# Minibinder interface with ribonuclease P protein component

The target is the ribonuclease P protein component from Verrucomicrobiota.

Target sequence: MERPLPERLTTRLKPAQPLRLTHRQRILRSAEFAHLKETGQRKVRGCLIANWQLKPSAKISRLGVITSKRIGKAHDRNRARRLLRESFRHLQHALVTPVDIILIARKSILNKRQPEVALDLIRILKEHSMLEGEEK

Starting binder sequence: PPRSLEELMAEFDAALAEFERLMRAGENARAYNDQLARTLDEMQELFPGDELVDQYEAKYVDADWAFNQ

This is the structural model for those sequences.
Amino acid sequence: MERPLPERLTTRLKPAQPLRLTHRQRILRSAEFAHLKETGQRKVRGCLIANWQLKPSAKISRLGVITSKRIGKAHDRNRARRLLRESFRHLQHALVTPVDIILIARKSILNKRQPEVALDLIRILKEHSMLEGEEK
Amino acid sequence: PPRSLEELMAEFDAALAEFERLMRAGENARAYNDQLARTLDEMQELFPGDELVDQYEAKYVDADWAFNQ
Repeated sequence: MERPLPERLTTRLKPAQPLRLTHRQRILRSAEFAHLKETGQRKVRGCLIANWQLKPSAKISRLGVITSKRIGKAHDRNRARRLLRESFRHLQHALVTPVDIILIARKSILNKRQPEVALDLIRILKEHSMLEGEEK
Repeated sequence: PPRSLEELMAEFDAALAEFERLMRAGENARAYNDQLARTLDEMQELFPGDELVDQYEAKYVDADWAFNQ
């Protein structure tokens, strides 16, 4: 039985902003991944690990996603990547500051649906005061 | 007898050092990449939810990502 999820974090988002991740929003170079992993912050929550660095001078946030072979077969890794990208896509316009962020799937992600994965990401972002709008 | 977390961390750290050396040398590091995964599996089986083990999981994903580049 699936657990109920909290209400969506959508009340403060600007509805006209695009949700789709563009090519420029993807971290593509191996050196950029390595640099962020070495110098940024890292947190494990639930089904994911996040590495990030705030980029206050940037115009847009960027996302990298990582799955290891421990996740499972190719279709499992593809699903994990989709879940991570969808979670960030829904939250990117609520960030108070642009960020370069890498999301890394843990094995437990395969047992979760997109809203549950997004909740784990929200926990990290709120714990570090990275999200607009919600009182707490 | 079950291994301690300290013993598993030492095994992982030694394997990671060899993995990194081979990667810098452009040599085949597959055996050590596989060893890292096996040692992490044992850490997670014996010490589920441990914060140090979570840090080692993060080290493993960095190594595996580098190996597959």

All structures and binding effects here are computed, and confirming them would take experiments.

## Helix 2 beside target K69 and R70

As for the first swap, Q44→L, the binder is predicted to end up binding about as well as before. Binder Q44 hydrogen-bonds to target R70, whereas leucine only grazes target R70 and R106. Binder E57 gains a salt bridge to R70 while binder D41 loses one to target K107, so the changes may offset each other. The starting design remains the baseline, the best design so far and the parent of each new mutant.

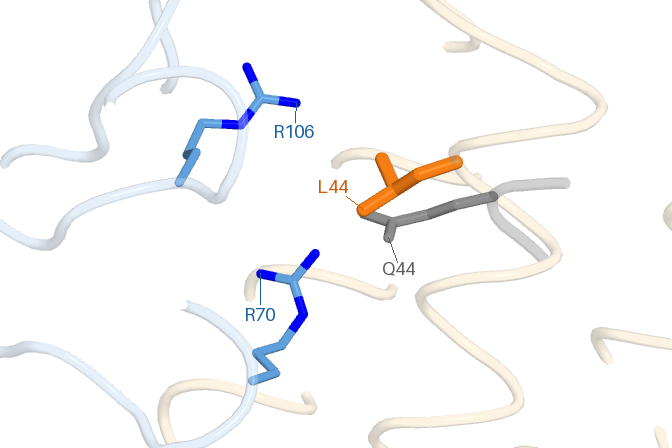
Q44→L beside target R70 and R106, with the old side chain gray, the new one orange and target residues blue. These views use one predicted model apiece and draw its polar contacts as dashes; only those that persist from model to model count as bonds in the text.

If the binder takes D34→W, it is expected to bind far less strongly. Binder D34 forms a salt bridge with target K69, and the mutant has no reliable bound pose. The lost charge, the added bulk or both could be responsible. The swap is dropped.

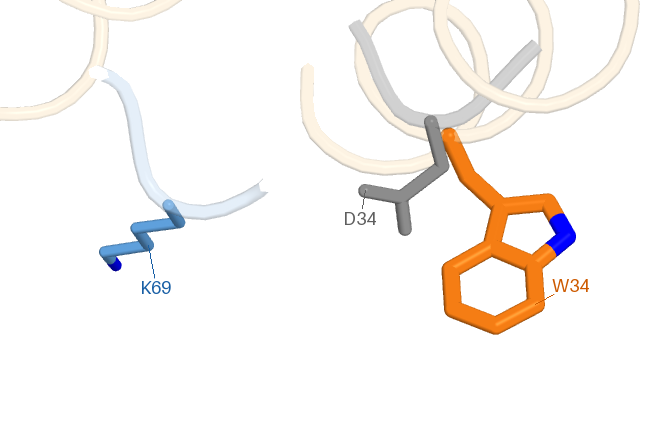
D34→W beside target K69.

## Helix 3 and the C-terminal end

Given E57→F, the model would expect greatly diminished binding. Binder E57 lies against target I49 and R106 and pairs its charge with the arginine. The mutant cannot be placed confidently on the target. Phenylalanine offers nonpolar surface but no negative charge, so this spot probably needs the acid, lacks room for a ring, or both. E57 stays.

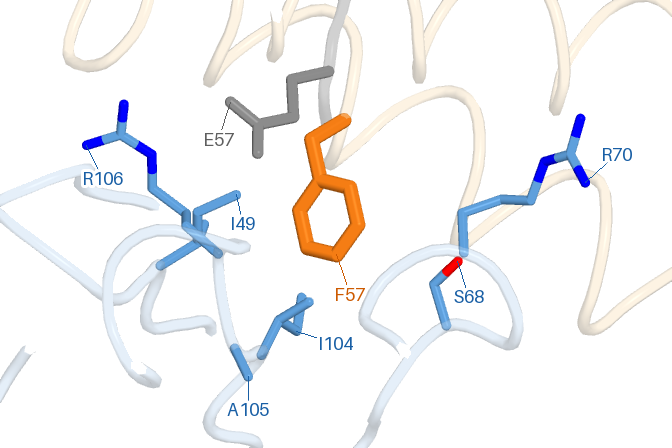
E57→F among target I49, S68, R70, I104, A105 and R106.

Provided A37→W, E57→D and W65→K are present together, the binder's predicted hold loosens sharply. In the baseline, binder A37 on helix 2 touches target R70, binder E57 pairs with target R106, and binder W65 covers target S30, F33 and I66. No dependable pose emerges. Crowding at R70, a shorter acid and a charge on a largely nonpolar patch are all plausible causes, but this mutant cannot separate them, and none of its swaps is kept.

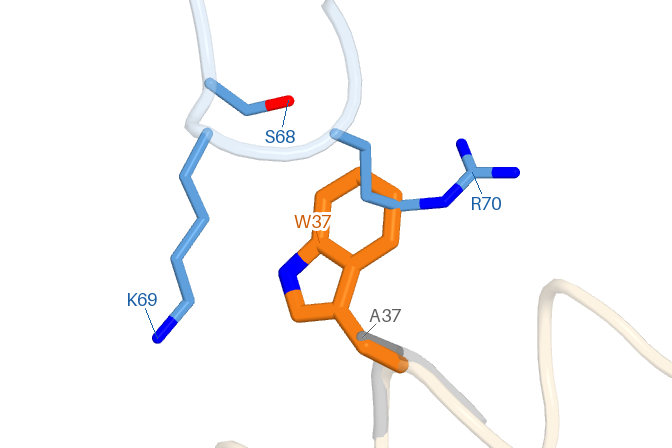
A37→W near target S68, K69 and R70, with the mutant laid onto the baseline's pose.

From what the model says, Q69→T likely has little effect on binding. Q69, the binder's terminal residue, just brushes target S30, and threonine makes no lasting contact. So light a touch seems to contribute little, and the baseline stands.

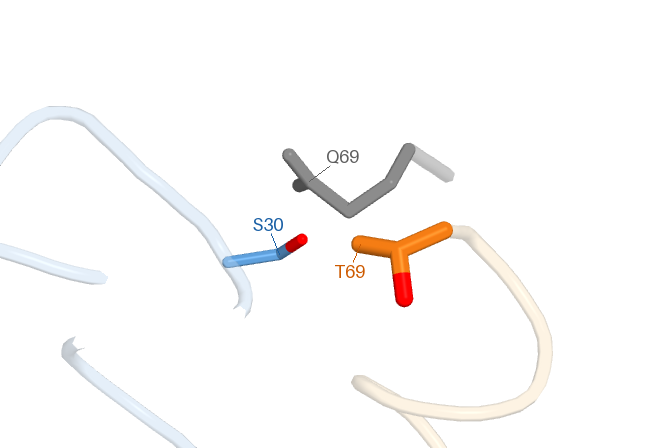
Q69→T near target S30.

As for A58→Y, the binder ends up binding far better in the prediction. Binder A58 reaches only target R42. Tyrosine keeps that contact, extends to target I49 and hydrogen-bonds to the backbone of target V44. Elsewhere, binder E57 gains a salt bridge to target R70, and binder W65 meets target A34. The likely explanation is that alanine leaves space over the target's strands that a larger side chain can fill. This mutant becomes the baseline.

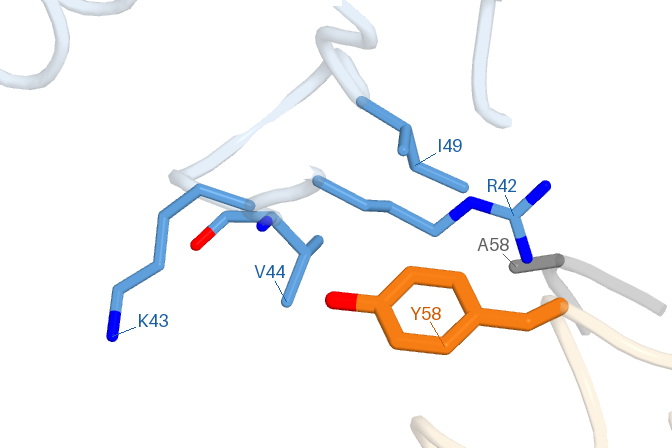
A58→Y beside target R42, K43, V44 and I49.

If this baseline takes Y60→F, it is predicted to bind about as strongly. Binder Y60 rests on target S68 and R70, while phenylalanine keeps only R70. Binder D64 also leaves S68, and binder Y58 settles against target V44. The hydroxyl appears dispensable, but the swap is not carried forward.

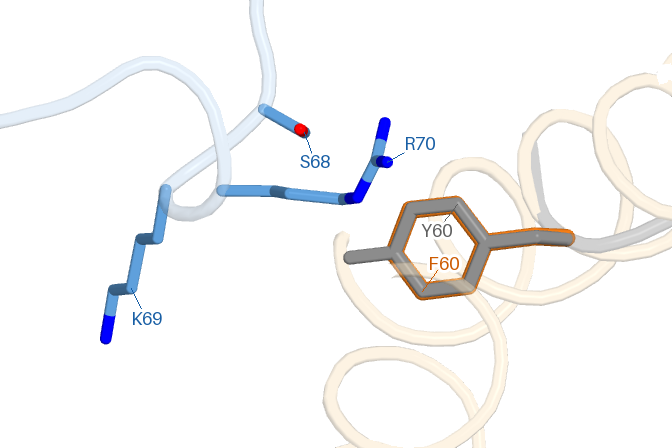
Y60→F beside target S68, K69 and R70.

Given E57→Q, D62→E and D64→Y, the model would expect much weaker binding. In the baseline, binder E57 forms salt bridges with target R70 and R106, binder D62 does so with target K37 and R42, and binder D64 touches target S68. The mutant's pose is too uncertain to read. Removing negative charge opposite such a basic surface is a reasonable suspect, though no single swap can be blamed. The baseline is unchanged.

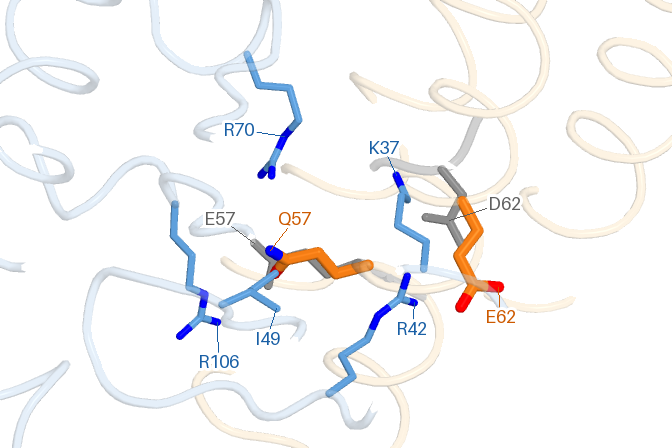
E57→Q and D62→E near target K37, R42, I49, R70 and R106, with the mutant laid onto the baseline's pose.

## The middle of helix 2, and helix 1

With A37→Q in place, the binder's modelled hold loosens. Binder A37 touches target R70, and glutamine reaches target K69 as well. Binder D64 gains a hydrogen bond to the K69 backbone, while binder W65 loses target A34. Added contact is evidently no guarantee of improvement: a longer polar side chain may fit awkwardly this close to the target. Alanine stays.

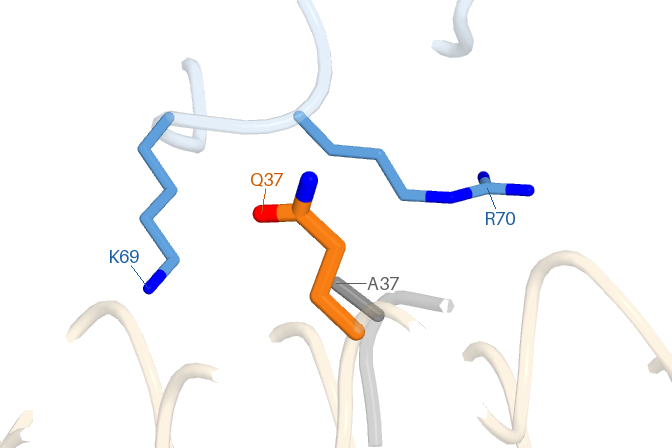
A37→Q beside target K69 and R70.

According to the model, E20→N likely leaves binding as it is. Neither side chain at this helix 1 position stays in contact with the target, and the swap is not kept.

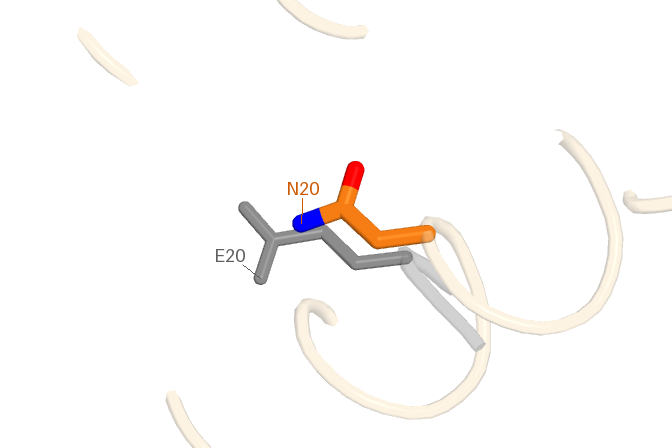
E20→N, with no target residue close enough to draw.

## Helix 3 against the target's strands and the F33 patch

As for M9→Q, Y58→L and W65→F together, the binder is predicted to end up binding better. Binder position 9 has no steady target contact before or after. Binder L58 gives up tyrosine's backbone hydrogen bond but nestles against target R42, V44 and I49. Binder F65 keeps target F33, A34 and I66 while losing S30, and binder D64 slips off target S68.

The hydrogen bond from position 58 thus seems unnecessary, and the virtue that tyrosine and leucine share may be covering nonpolar strand residues. The gain cannot be assigned to any one swap, and all three enter the new baseline.

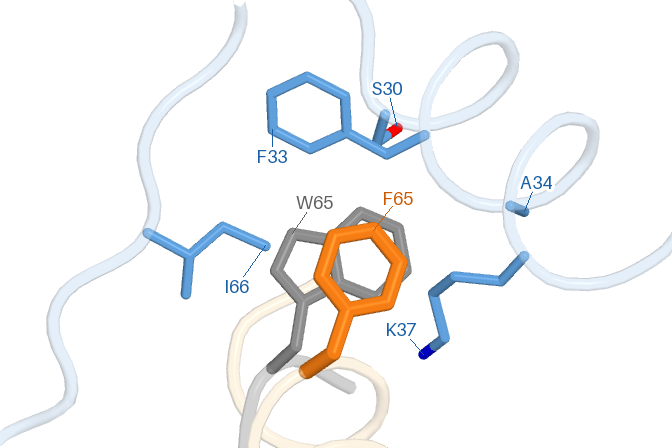
W65→F among target S30, F33, A34, K37 and I66.

If Y60→F is made on this new baseline, the binder is expected to bind about as strongly. The ring again keeps target R70 and loses S68. Binder A37 also parts from R70, and binder F65 from target A34, at no evident cost. The hydroxyl looks optional in both backgrounds, and Y60 stays.

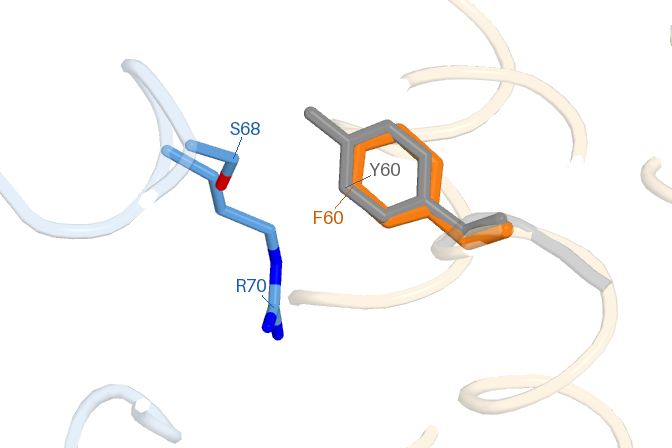
Y60→F beside target S68 and R70.

Given A37→Q, Y60→F and D62→A, the model would expect binding to fall steeply. Binder Q37 touches target K69 and R70, and binder F60 touches R70, as in their single mutants. Binder A62 lies against target F33 and K37 but cannot form aspartate's salt bridges to target K37 and R42. Binder L58 moves from target V44 and I49 to F33 and K37, binder V61 also meets F33, and binder D41 loses its bridge to target K107.

This suggests that D62 helps hold helix 3 in position. However, A37→Q is unfavorable alone and D62→A is not isolated, so their shares of the loss are unknown. The mutant is set aside.

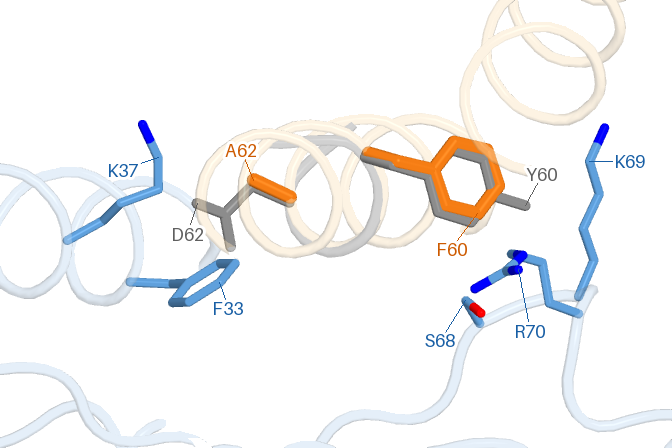
D62→A and Y60→F near target F33, K37, S68, K69 and R70, with the old binder laid onto the new pose.

## Outlying positions and the aromatic side chains

Provided E20→N is the only swap, the current baseline's predicted hold stays about level. Binder position 20 again has no steady partner on the target. Binder Q69 comes against target S30, and binder R30 is no longer close to the like charge of target K69, without a clear benefit. The swap is left out.

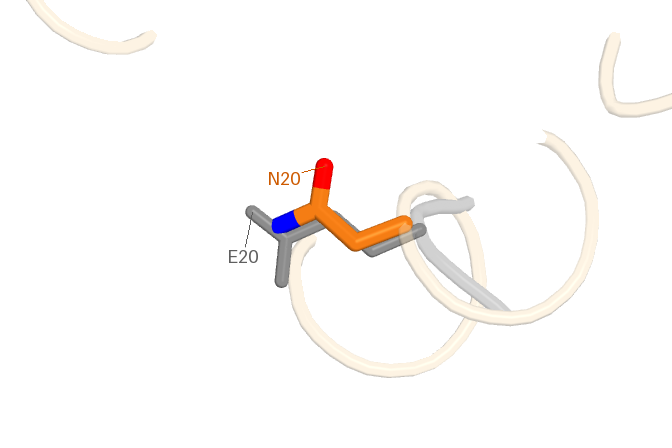
E20→N, with no target residue within drawing range.

From what the model says, Q35→R likely makes little difference to binding. Neither glutamine nor arginine at this helix 2 position engages the target, which may explain why the added positive charge is tolerated. Binder A37 loses touch with target R70, and the baseline stands.

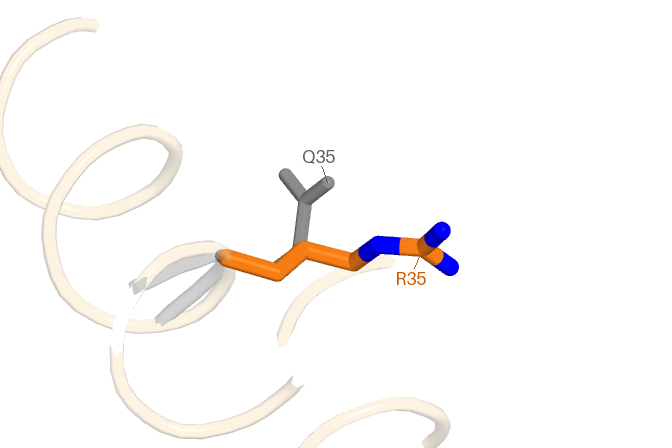
Q35→R, with no target residue near enough to show.

As for T39→V, Y60→W and F65→W, the binder is computed to bind about as well as before. Binder position 39 makes no lasting target contact either way, and binder W60 covers target S68 and R70 as tyrosine does. Binder W65 keeps target F33 and A34, adds S30 and K37, and loses I66. Both aromatic positions appear to accept different ring sizes, although opposing effects could be cancelling. None of the swaps is kept.

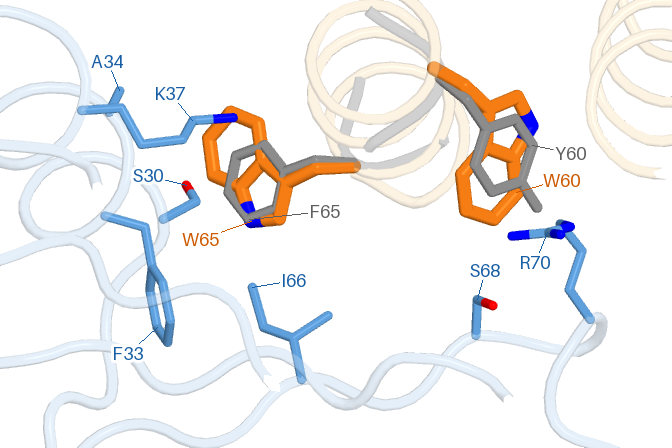
F65→W and Y60→W among target S30, F33, A34, K37, I66, S68 and R70.

## The acidic side chains and their neighbors

If the binder takes E57→D, V61→M and D62→G, it is predicted to bind far less strongly. In the baseline, binder E57 bridges to target R70 and R106, binder V61 sits on target I104, and binder D62 bridges to target K37 and R42. The mutant yields no trustworthy pose. Aspartate may fall short, methionine may crowd I104, and glycine removes a charge and tends to destabilize helices. These effects cannot be separated, and the baseline stays.

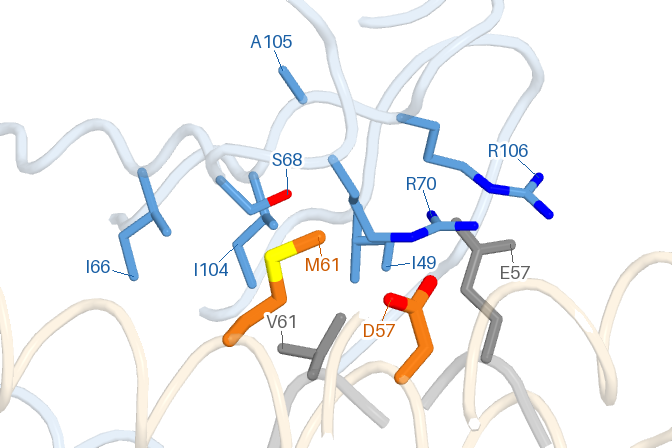
V61→M and E57→D among target I49, I66, R70, I104 and R106.

Given D41→S, the model would expect severely diminished binding. Binder D41 on helix 2 forms salt bridges with target R70 and K107, whereas serine offers only a hydrogen bond to R70. Binder F65 also loses target A34. This single swap suggests that a small neutral group cannot stand in for a carboxylate between these basic residues. D41 is retained.

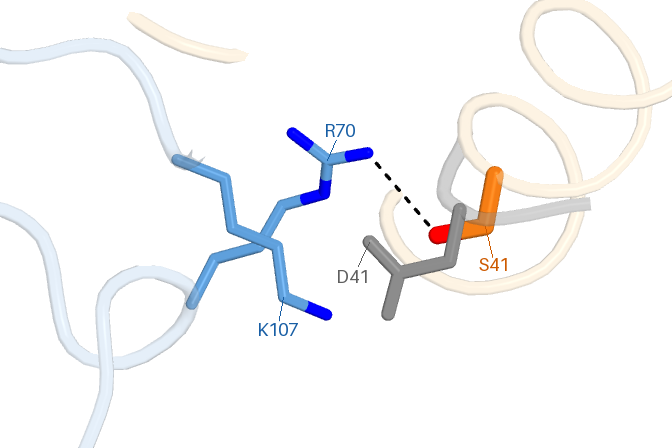
D41→S beside target R70 and K107.

With N33→H present, the binder's predicted hold tightens. Neither side chain at this helix 2 position makes steady target contact. Binder R30 is no longer near the like charge of target K69, while binder A37 loses target R70 and binder F65 loses target A34. The same charge relief brings no gain with E20→N, so the contacts do not explain this result. The swap joins the baseline.

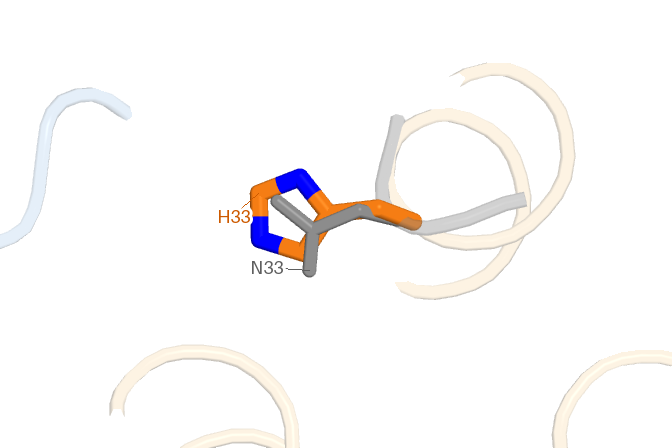
N33→H, with no target residue close enough to draw.

## The interface as a whole

The best design carries M9→Q, N33→H, A58→L (by way of tyrosine) and W65→F. It is predicted to bind far better than the starting design, with a confidently modelled interface.

Final binder sequence: PPRSLEELQAEFDAALAEFERLMRAGENARAYHDQLARTLDEMQELFPGDELVDQYELKYVDADFAFNQ

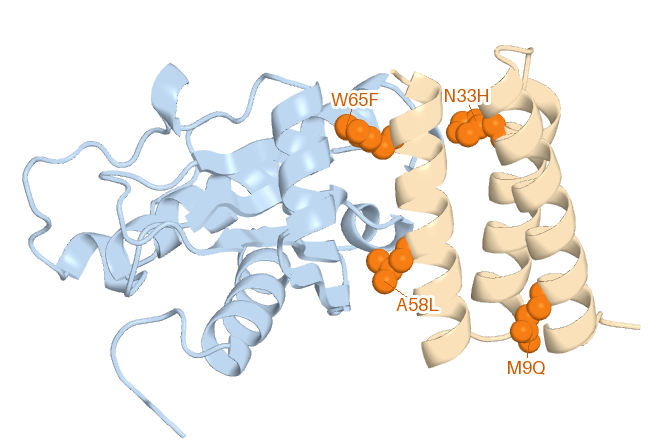
The whole final complex, with the target pale blue, the binder pale orange and side chains that differ from the start as orange spheres.

The predictions favor a binder that meets this target's basic residues with well-placed acids. In the final design, binder D41 pairs with target R70 and K107, binder D54 and E57 with target R106, and binder D62 with target K37 and R42. Single swaps support D41 and E57, the case for D62 rests on combined mutants, and D54 is untested.

Alongside these charges, the predictions favor nonpolar cover. Binder position 58 does best with a side chain large enough to reach target I49, such as leucine or tyrosine, next to binder V61 on target I104. Aromatic rings suit binder position 60, against target R70, and position 65, against target F33, with some freedom in ring type. Binder Q44 and Q69 appear replaceable, and histidine is favored at binder position 33 for reasons that remain unclear.

The predictions argue against removing the interface acids, enlarging binder A37, or putting tryptophan in place of binder D34, even though the D34 salt bridge is absent from the final model. Shortening E57 and placing lysine at binder position 65 also deserve caution, though each appears only in combination with other swaps.